# Mutations at the interface of a minibinder and an EthD family reductase

The target is an EthD family reductase from Sphingomonas, or possibly one domain of it. The site addressed here consists of a helix, the loop that follows it and a neighbouring strand.

Target sequence: MITVTITYPNVEGATFDWGYYQRVHLPMVGQKLSPFGLTMASVFRGVDTAGGGKPQFIAMCLLTFADEQSGRNAMESEGAGELGKDVAKFTNIQPVVQFNKPID

Starting minibinder, 89 residues: SDSALIALMFQIAFYLQFLPEEALKAIKGDTEKMEKIIKMLEIAERYRKEGKLSPEDRKFLEENMEFFEKLREEMKRAFEKAMREYEKQ

Backbone model:
């Protein structure tokens, strides 16, 4: 399996519309990516750091796919491109996207 | 095919995570829908652990495929409604 992390760094001047994200963007993620073997999703709101400072990430989204090829196909799909364009509708943050495997 | 059954199952599981509260309450109030959804979620968890559908789990999904397809469309309509209401603000 493979997990794609989409993180939204808390950069200076960051804005993030949670209403749009939850009601529009996240449902679209499921609609566009579930046909590619998406088996789990976890989404987190940043709270703070261990030192009590503001969060390093406003939001984090973890998408798990059945295997590496499925995750790569999903992220190369036309639907992923549409999801990428939709980001500007809810944030000015450039998300960081990374592919991750479980440790053995 | 198993691929179509698995995709349908996980689309529903994903939608349930983010379904608007009003639509979720309507589903929870329907005992028959909830019973089938709970069984489907148990199958999804077994699939995550085992990477395949048992014959019994495949049979359940196949026998209820029309029900789950209708449920998926119901949930898609709920999202579309929520999006329209959000845009009116």
């Amino acid at each position: 399996m493979i997990t794609v992390t989409i993180t939204y760094p808390n950069v200076e001047g960051a804005t993030f519309d949670w209403g749009y994200y939850q009601r529009v963007h996240l449902p679209m993620v499921g609609q566009k990516l579930s046909p590619f073997g998406l088996t789990m999703a976890s989404v987190f709101r940043g709270v703070d750091t261990a030192g009590g400072g503001k969060p390093q990430f406003i939001a984090m989204c973890l998408l798990t796919f059945a295997d590496e090829q499925s995750g790569r196909n999903a992220m190369e799909s036309e639907g992923a491109g549409e999801l990428g364009k939709d980001v500007a509708k809810f944030t000015n943050i450039q998300p960081v996207v990374q592919f991750n495997k479980p440790i053995d | 095919s198993d691929s179509a059954l698995i995709a349908l199952m996980f689309q529903i599981a994903f939608y349930l995570q983010f379904l608007p509260e009003e639509a979720l309450k309507a589903i929870k109030g329907d005992t028959e829908k909830m019973e089938k959804i709970i069984k489907m979620l148990e199958i999804a968890e077994r699939y995550r652990k085992e990477g395949k559908l048992s014959p019994e789990d495949r049979k359940f999904l196949e026998e209820n495929m029309e029900f789950f397809e209708k449920l998926r469309e119901e949930m898609k309509r709920a999202f579309e409604k929520a999006m329209r209401e959000y845009e009116k603000q």

All structures and effects on binding described here are computed, not measured.

In the starting design, binder helix 1 sets F14 and F18 between the target helix, around L26, and the target strand, around A41. Binder Q17 and R48 hydrogen bond to the backbone of that strand. Binder helix 4 lays F79, M83 and Y86 along the target helix, against P27, V24 and Y20 respectively. Each mutant is made from the running best and compared with it.

## F14T/F79H

F14T/F79H is predicted to bind worse than the starting design and is set aside. Binder F14 reaches target L26, V29, G30, L38 and A41, whereas the small, polar threonine touches only G30. Histidine at binder position 79 rests on target P27, as phenylalanine does. Lost hydrophobic packing at position 14 is the likelier cause, although this mutant alone cannot separate the mutations.

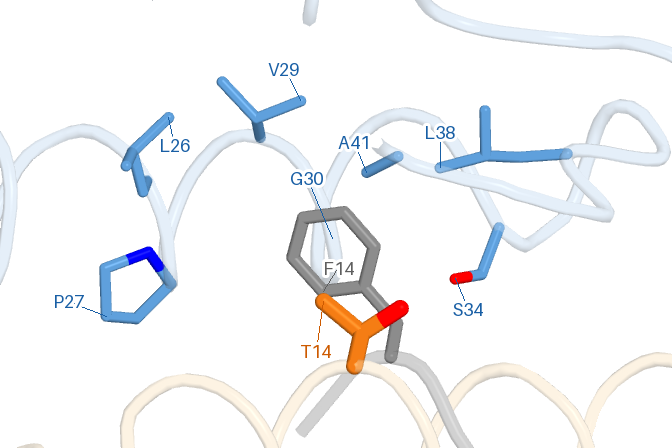
Binder F14T, with the old side chain in gray, the new one in orange and target residues, including L26, G30, L38 and A41, in blue. Here and below, any dashes link polar atoms that lie close in one sampled model; some don't hold up in repeat predictions, and the text doesn't count them.

## Y15Q

Y15Q ranks far higher and becomes the running best. The tyrosine, in binder helix 1, only grazes target P27 and Q31. Glutamine lies against P27 and hydrogen bonds to its backbone, while the backbone of binder Q11 gains a bond to target S34. In this setting, a slim, flexible amide appears to fit the target helix better than a loosely placed ring.

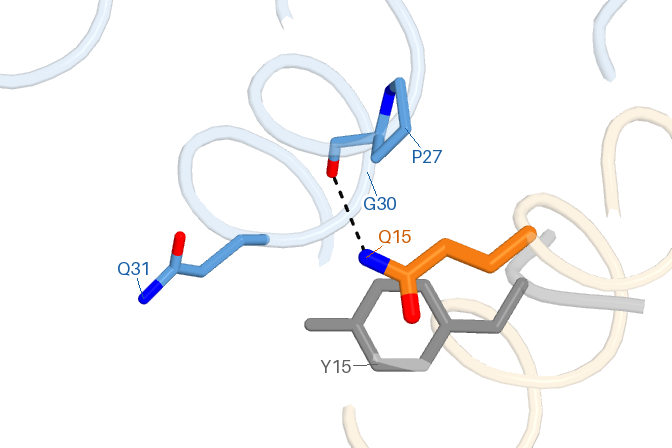
Binder Y15Q beside target P27, G30 and Q31.

## A4P/F79H

With A4P/F79H, predicted affinity is far lower, and neither mutation is kept. Binder position 4 has no lasting target contact as either residue, although proline could disturb the start of helix 1. Binder H79 touches target V24 and Q31 in addition to P27, while binder Q11 shifts its packing from target G30 and Q31 to S34. These contacts do not clearly explain so large a drop.

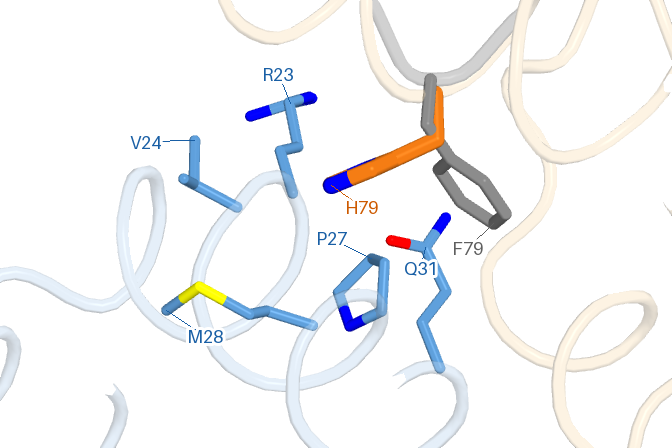
Binder F79H near target V24, P27 and Q31, with the old binder laid onto the new pose.

## S3R/F79H

S3R/F79H also ranks far below the running best and is discarded. Neither serine nor arginine at binder position 3 engages the target steadily, and H79 merely retains the contact with target P27. Binder Q11 again leaves target G30 and Q31, and also loses its backbone bond to target S34. As in the previous mutant, H79 is paired with binder Q15, which suggests that this combination fits poorly.

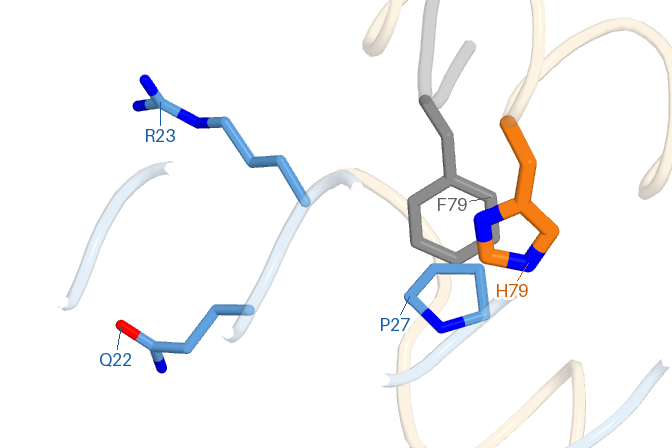
Binder F79H with target Q22, R23 and P27.

## Q15Y/F79H

Q15Y/F79H is predicted to bind better and is carried forward. The restored binder Y15 gives up the glutamine's hydrogen bond but now sits against target P27 and Q31. Binder H79 hydrogen bonds to the backbone of target V24 and contacts P27 and M28. Histidine keeps a flat ring while adding nitrogens that can form a bond unavailable to phenylalanine.

The new running best is simply the starting design with F79H, so that mutation is favorable alongside Y15, and the earlier drop with F14T/F79H traces to F14T. Binder positions 15 and 79 both meet target P27, which may be why the preferred residue at one seems to depend on the other.

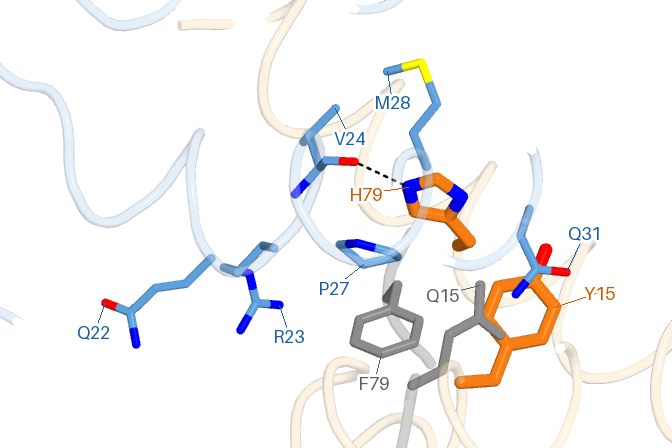
Binder Q15Y/F79H with target V24, P27, M28 and Q31.

## P20Y/A82V

P20Y/A82V raises predicted affinity, and both mutations enter the running best. In binder helix 4, A82 scarcely reaches target R23 and V24, whereas the larger valine packs against R23. In binder helix 2, replacing P20 with tyrosine removes a contact with target R23, but binder L19 now touches that arginine and binder H79 bonds to its backbone. A closer fit around target R23 may explain the gain, though neither mutation can be credited separately.

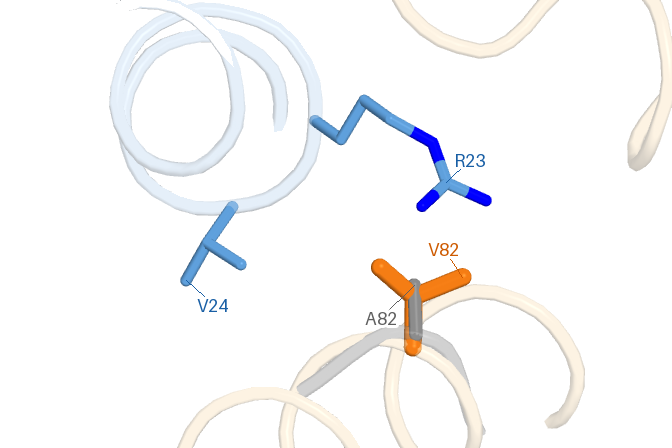
Binder A82V next to target R23 and V24.

## Q11E

Q11E leaves predicted affinity about the same and is not adopted. Binder Q11 makes backbone-mediated hydrogen bonds with target Q31. Glutamate still lies against Q31, but its backbone bonds to target S34 instead. This part of the interface seems to tolerate a charged side chain of similar shape.

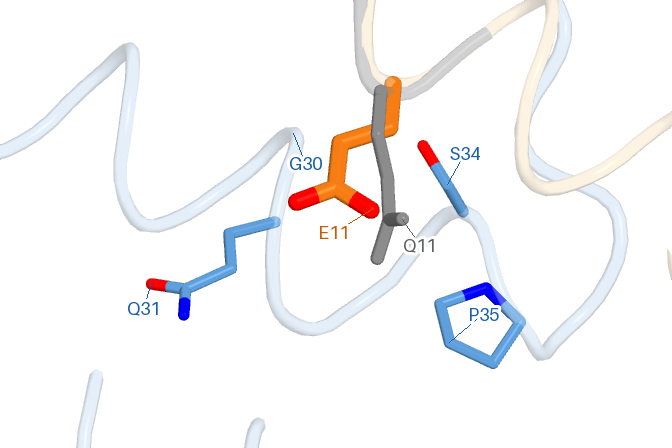
Binder Q11E with target G30, Q31, S34 and P35.

## F18I

F18I is predicted to bind far worse, so phenylalanine stays. The ring of binder F18 spans from L26 and P27 on the target helix to A41 and V43 on the target strand. Isoleucine holds only the helix side, and binder Q11 also loses its grip on target Q31. Hydrophobicity alone appears insufficient here, probably because the shorter, branched side chain cannot bridge the gap.

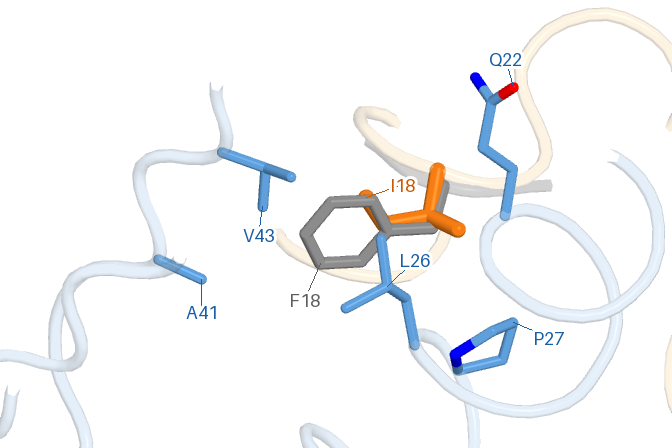
Binder F18I among target L26, P27, A41 and V43.

## Q11H/F14W

The Q11H/F14W mutant ranks far lower and is dropped. Binder H11 touches target G30, Q31 and S34 but lacks the hydrogen bonds to Q31. Binder W14 bonds to the backbone of target L26 and reaches V29 and L63, while giving up T39 and M40 on the target strand. The bulkier ring may sit poorly despite its new contacts, or the lost bonds at position 11 may outweigh them.

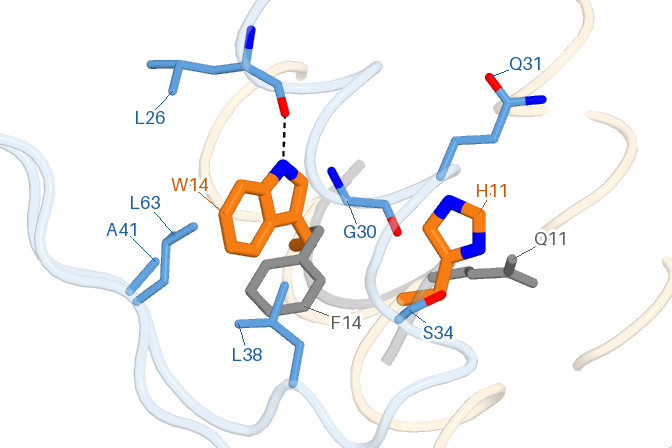
Binder Q11H/F14W with target L26, G30, Q31, S34, L38, A41 and L63.

## S3R

S3R ranks about level with the running best, which is retained. Serine at binder position 3 makes no stable target contact, and arginine only brushes P35 in the target loop. This neutrality, although seen in a different background, supports the idea that the earlier S3R/F79H result reflects the pairing of binder H79 with Q15.

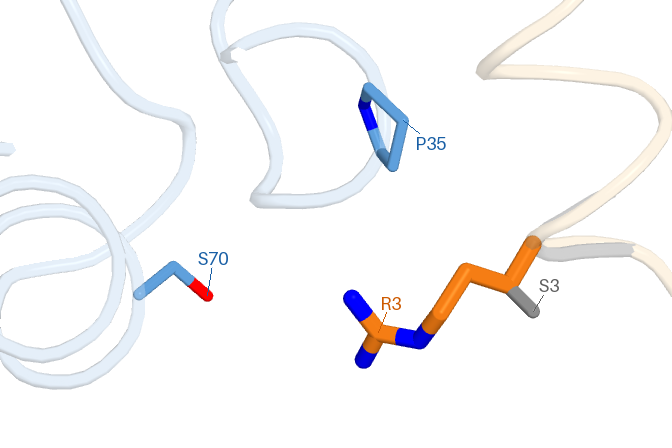
Binder S3R with target P35 and S70.

## E22N/H79L

Predicted affinity falls sharply with E22N/H79L, and the running best stands. Binder E22, in helix 2, forms a salt bridge with target R23 that neutral asparagine cannot replace. Leucine at binder position 79 still meets target P27 and M28, but its side chain cannot hydrogen bond to the backbone of R23 and V24. Both mutations remove polar interactions from the same stretch of target helix, and either could account for the loss.

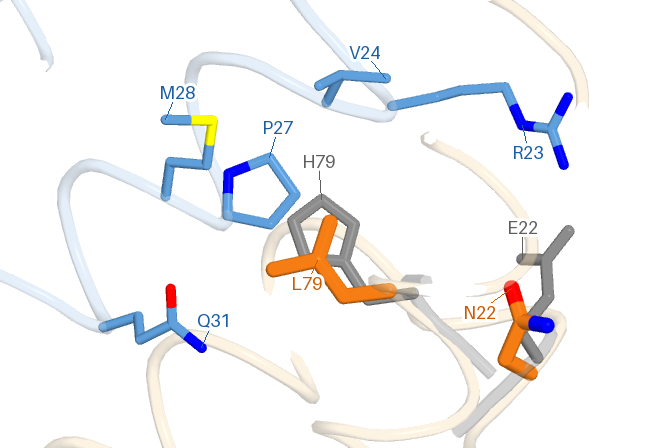
Binder E22N/H79L near target R23, V24, P27 and M28.

## F18W/H79R

F18W/H79R is predicted to bind worse and is not kept. Tryptophan at binder position 18 gains target Q22 but loses A41 on the target strand. Arginine at binder position 79 preserves the histidine's packing and its bond to the backbone of target V24, but not the bond to R23. The larger residues may fit less exactly, and the added positive charge near target R23 could also be unfavorable.

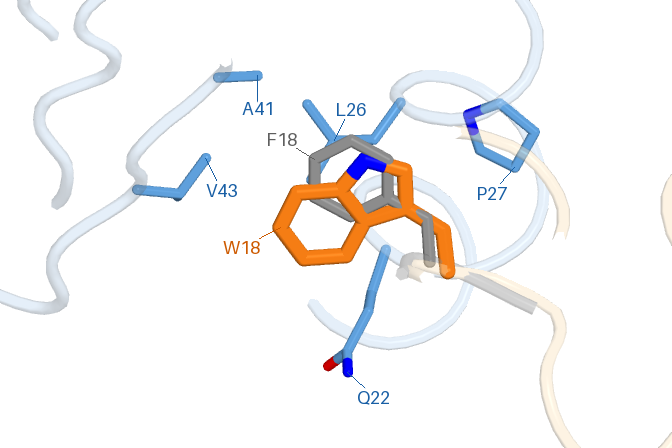
Binder F18W among target Q22, L26, P27, A41 and V43.

## R77K

R77K makes no appreciable difference to predicted binding, and arginine is retained. Position 77 lies in binder helix 4 but has no steady contact with the target before or after the mutation. The outcome fits a charge-preserving exchange outside the interface.

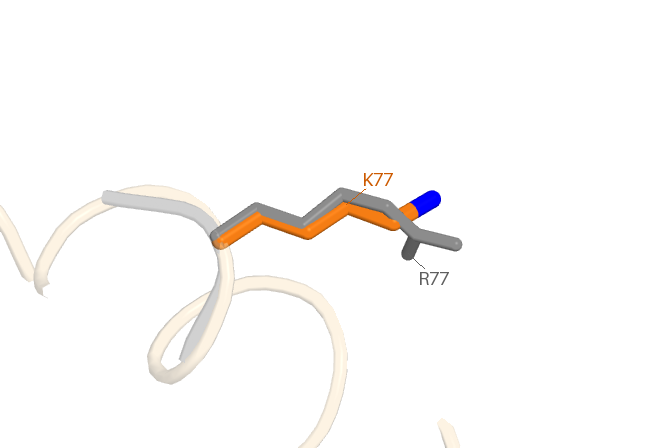
Binder R77K, with no target residue close enough to be drawn.

## H79I

H79I ranks far lower, so histidine remains. Isoleucine touches only target P27, losing the packing against V24 and M28 and the hydrogen bonds to the backbone of R23 and V24. This single mutation isolates the importance of binder position 79. Together with the phenylalanine, leucine and arginine variants, it suggests that, with binder Y15 present, the site prefers a compact ring that can also hydrogen bond.

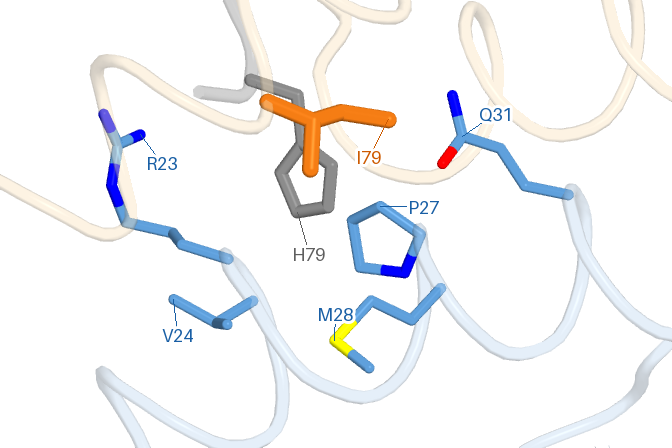
Binder H79I with target R23, V24, P27, M28 and Q31.

## A7G/F14M

A7G/F14M lowers predicted affinity and is set aside. Binder A7 rests on target P35, which glycine hardly reaches, and glycine also tends to destabilize helices. Methionine at binder position 14 contacts the same target residues as phenylalanine, but is more flexible and lacks its flat face. Either mutation could loosen the seating of helix 1, where binder Q11 loses its hydrogen bonds with target Q31.

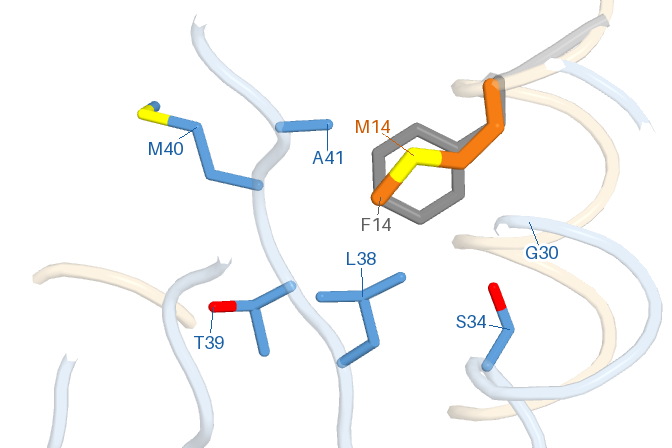
Binder F14M against target G30, L38, T39, M40 and A41.

## Q17N/Y47R

Q17N/Y47R is predicted to bind worse and is not carried forward. Binder Q17 hydrogen bonds to the backbone of target A41, and asparagine, one methylene shorter, apparently cannot reach it. In binder helix 3, Y47 lies against target T39, which arginine only skims. Binder F14 also loses target T39 and M40, so a weaker hold on the strand is a plausible cause.

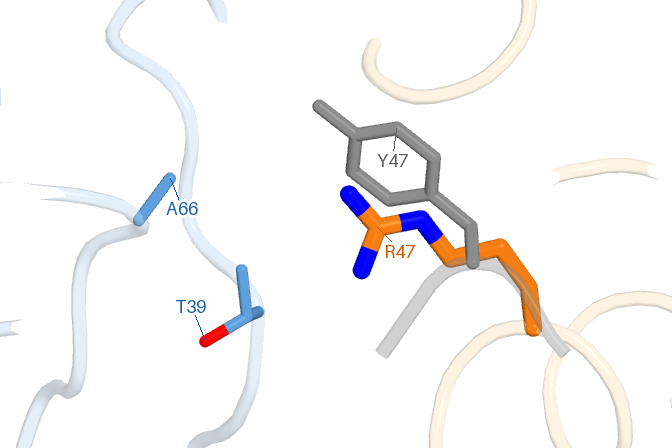
Binder Y47R near target T39 and A66.

## Q11H/E22R

Q11H/E22R ranks lower, leaving the running best unchanged. Binder H11 still touches target Q31 but no longer hydrogen bonds with it. At binder position 22, arginine replaces the salt bridge to target R23 with a close approach of like charges. Repulsion is a reasonable explanation, but its effect is not separated from that of Q11H.

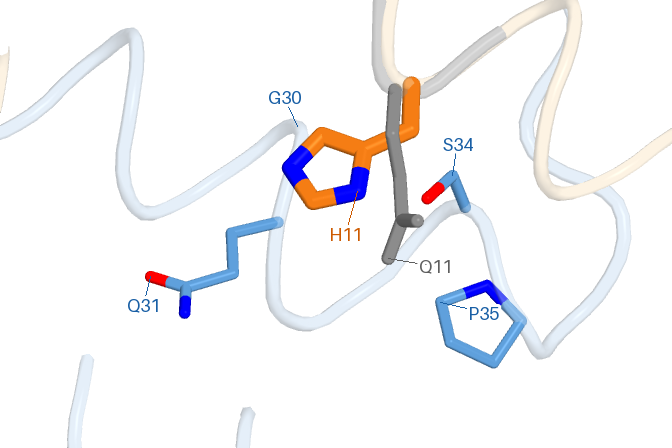
Binder Q11H with target G30, Q31, S34 and P35.

## The final design and what the target favors

The best design overall is the starting minibinder with P20Y/F79H/A82V. It is predicted to bind far better than the start, and its interface is modelled with confidence.

Final sequence: SDSALIALMFQIAFYLQFLYEEALKAIKGDTEKMEKIIKMLEIAERYRKEGKLSPEDRKFLEENMEFFEKLREEMKRAHEKVMREYEKQ

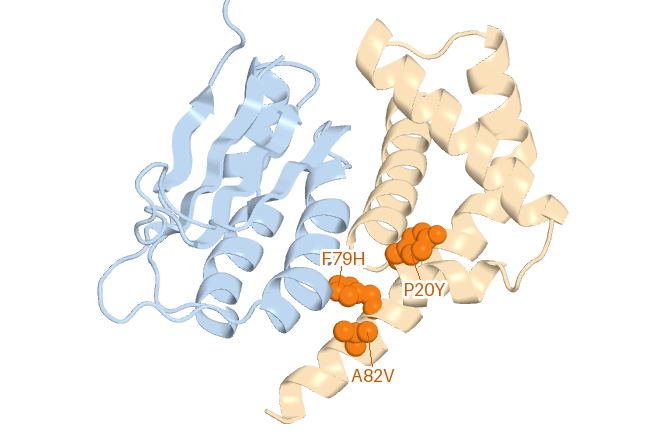
The final complex, with the target in pale blue, the binder in pale orange and the side chains of P20Y/F79H/A82V as orange spheres.

The predictions favor phenylalanines at binder positions 14 and 18, bridging the target helix and strand. Smaller side chains, threonine at 14 or isoleucine at 18, lose packing and rank lower. Mutants with tryptophan at either position or methionine at 14 also rank lower, although each carries a second mutation.

Along the target helix, the predictions favor histidine at binder position 79, which packs around target P27 and bonds to the backbone of R23 and V24. Its benefit appears with binder Y15, whereas Q15 is favorable with F79, so these positions are best chosen together. Paired mutations give more tentative support for an acidic residue at binder position 22 and valine at 82, both facing target R23. The same holds for binder Q17 and Y47 along the target strand and binder A7 against target P35. Binder position 11 accepts glutamine or glutamate, and positions 3 and 77 tolerate the exchanges tried.

The predictions argue against shrinking the central aromatic residues, placing an aliphatic side chain at binder position 79 or combining binder H79 with Q15. Less directly, they disfavor histidine at binder position 11, proline or glycine early in helix 1, and positive charge facing target R23.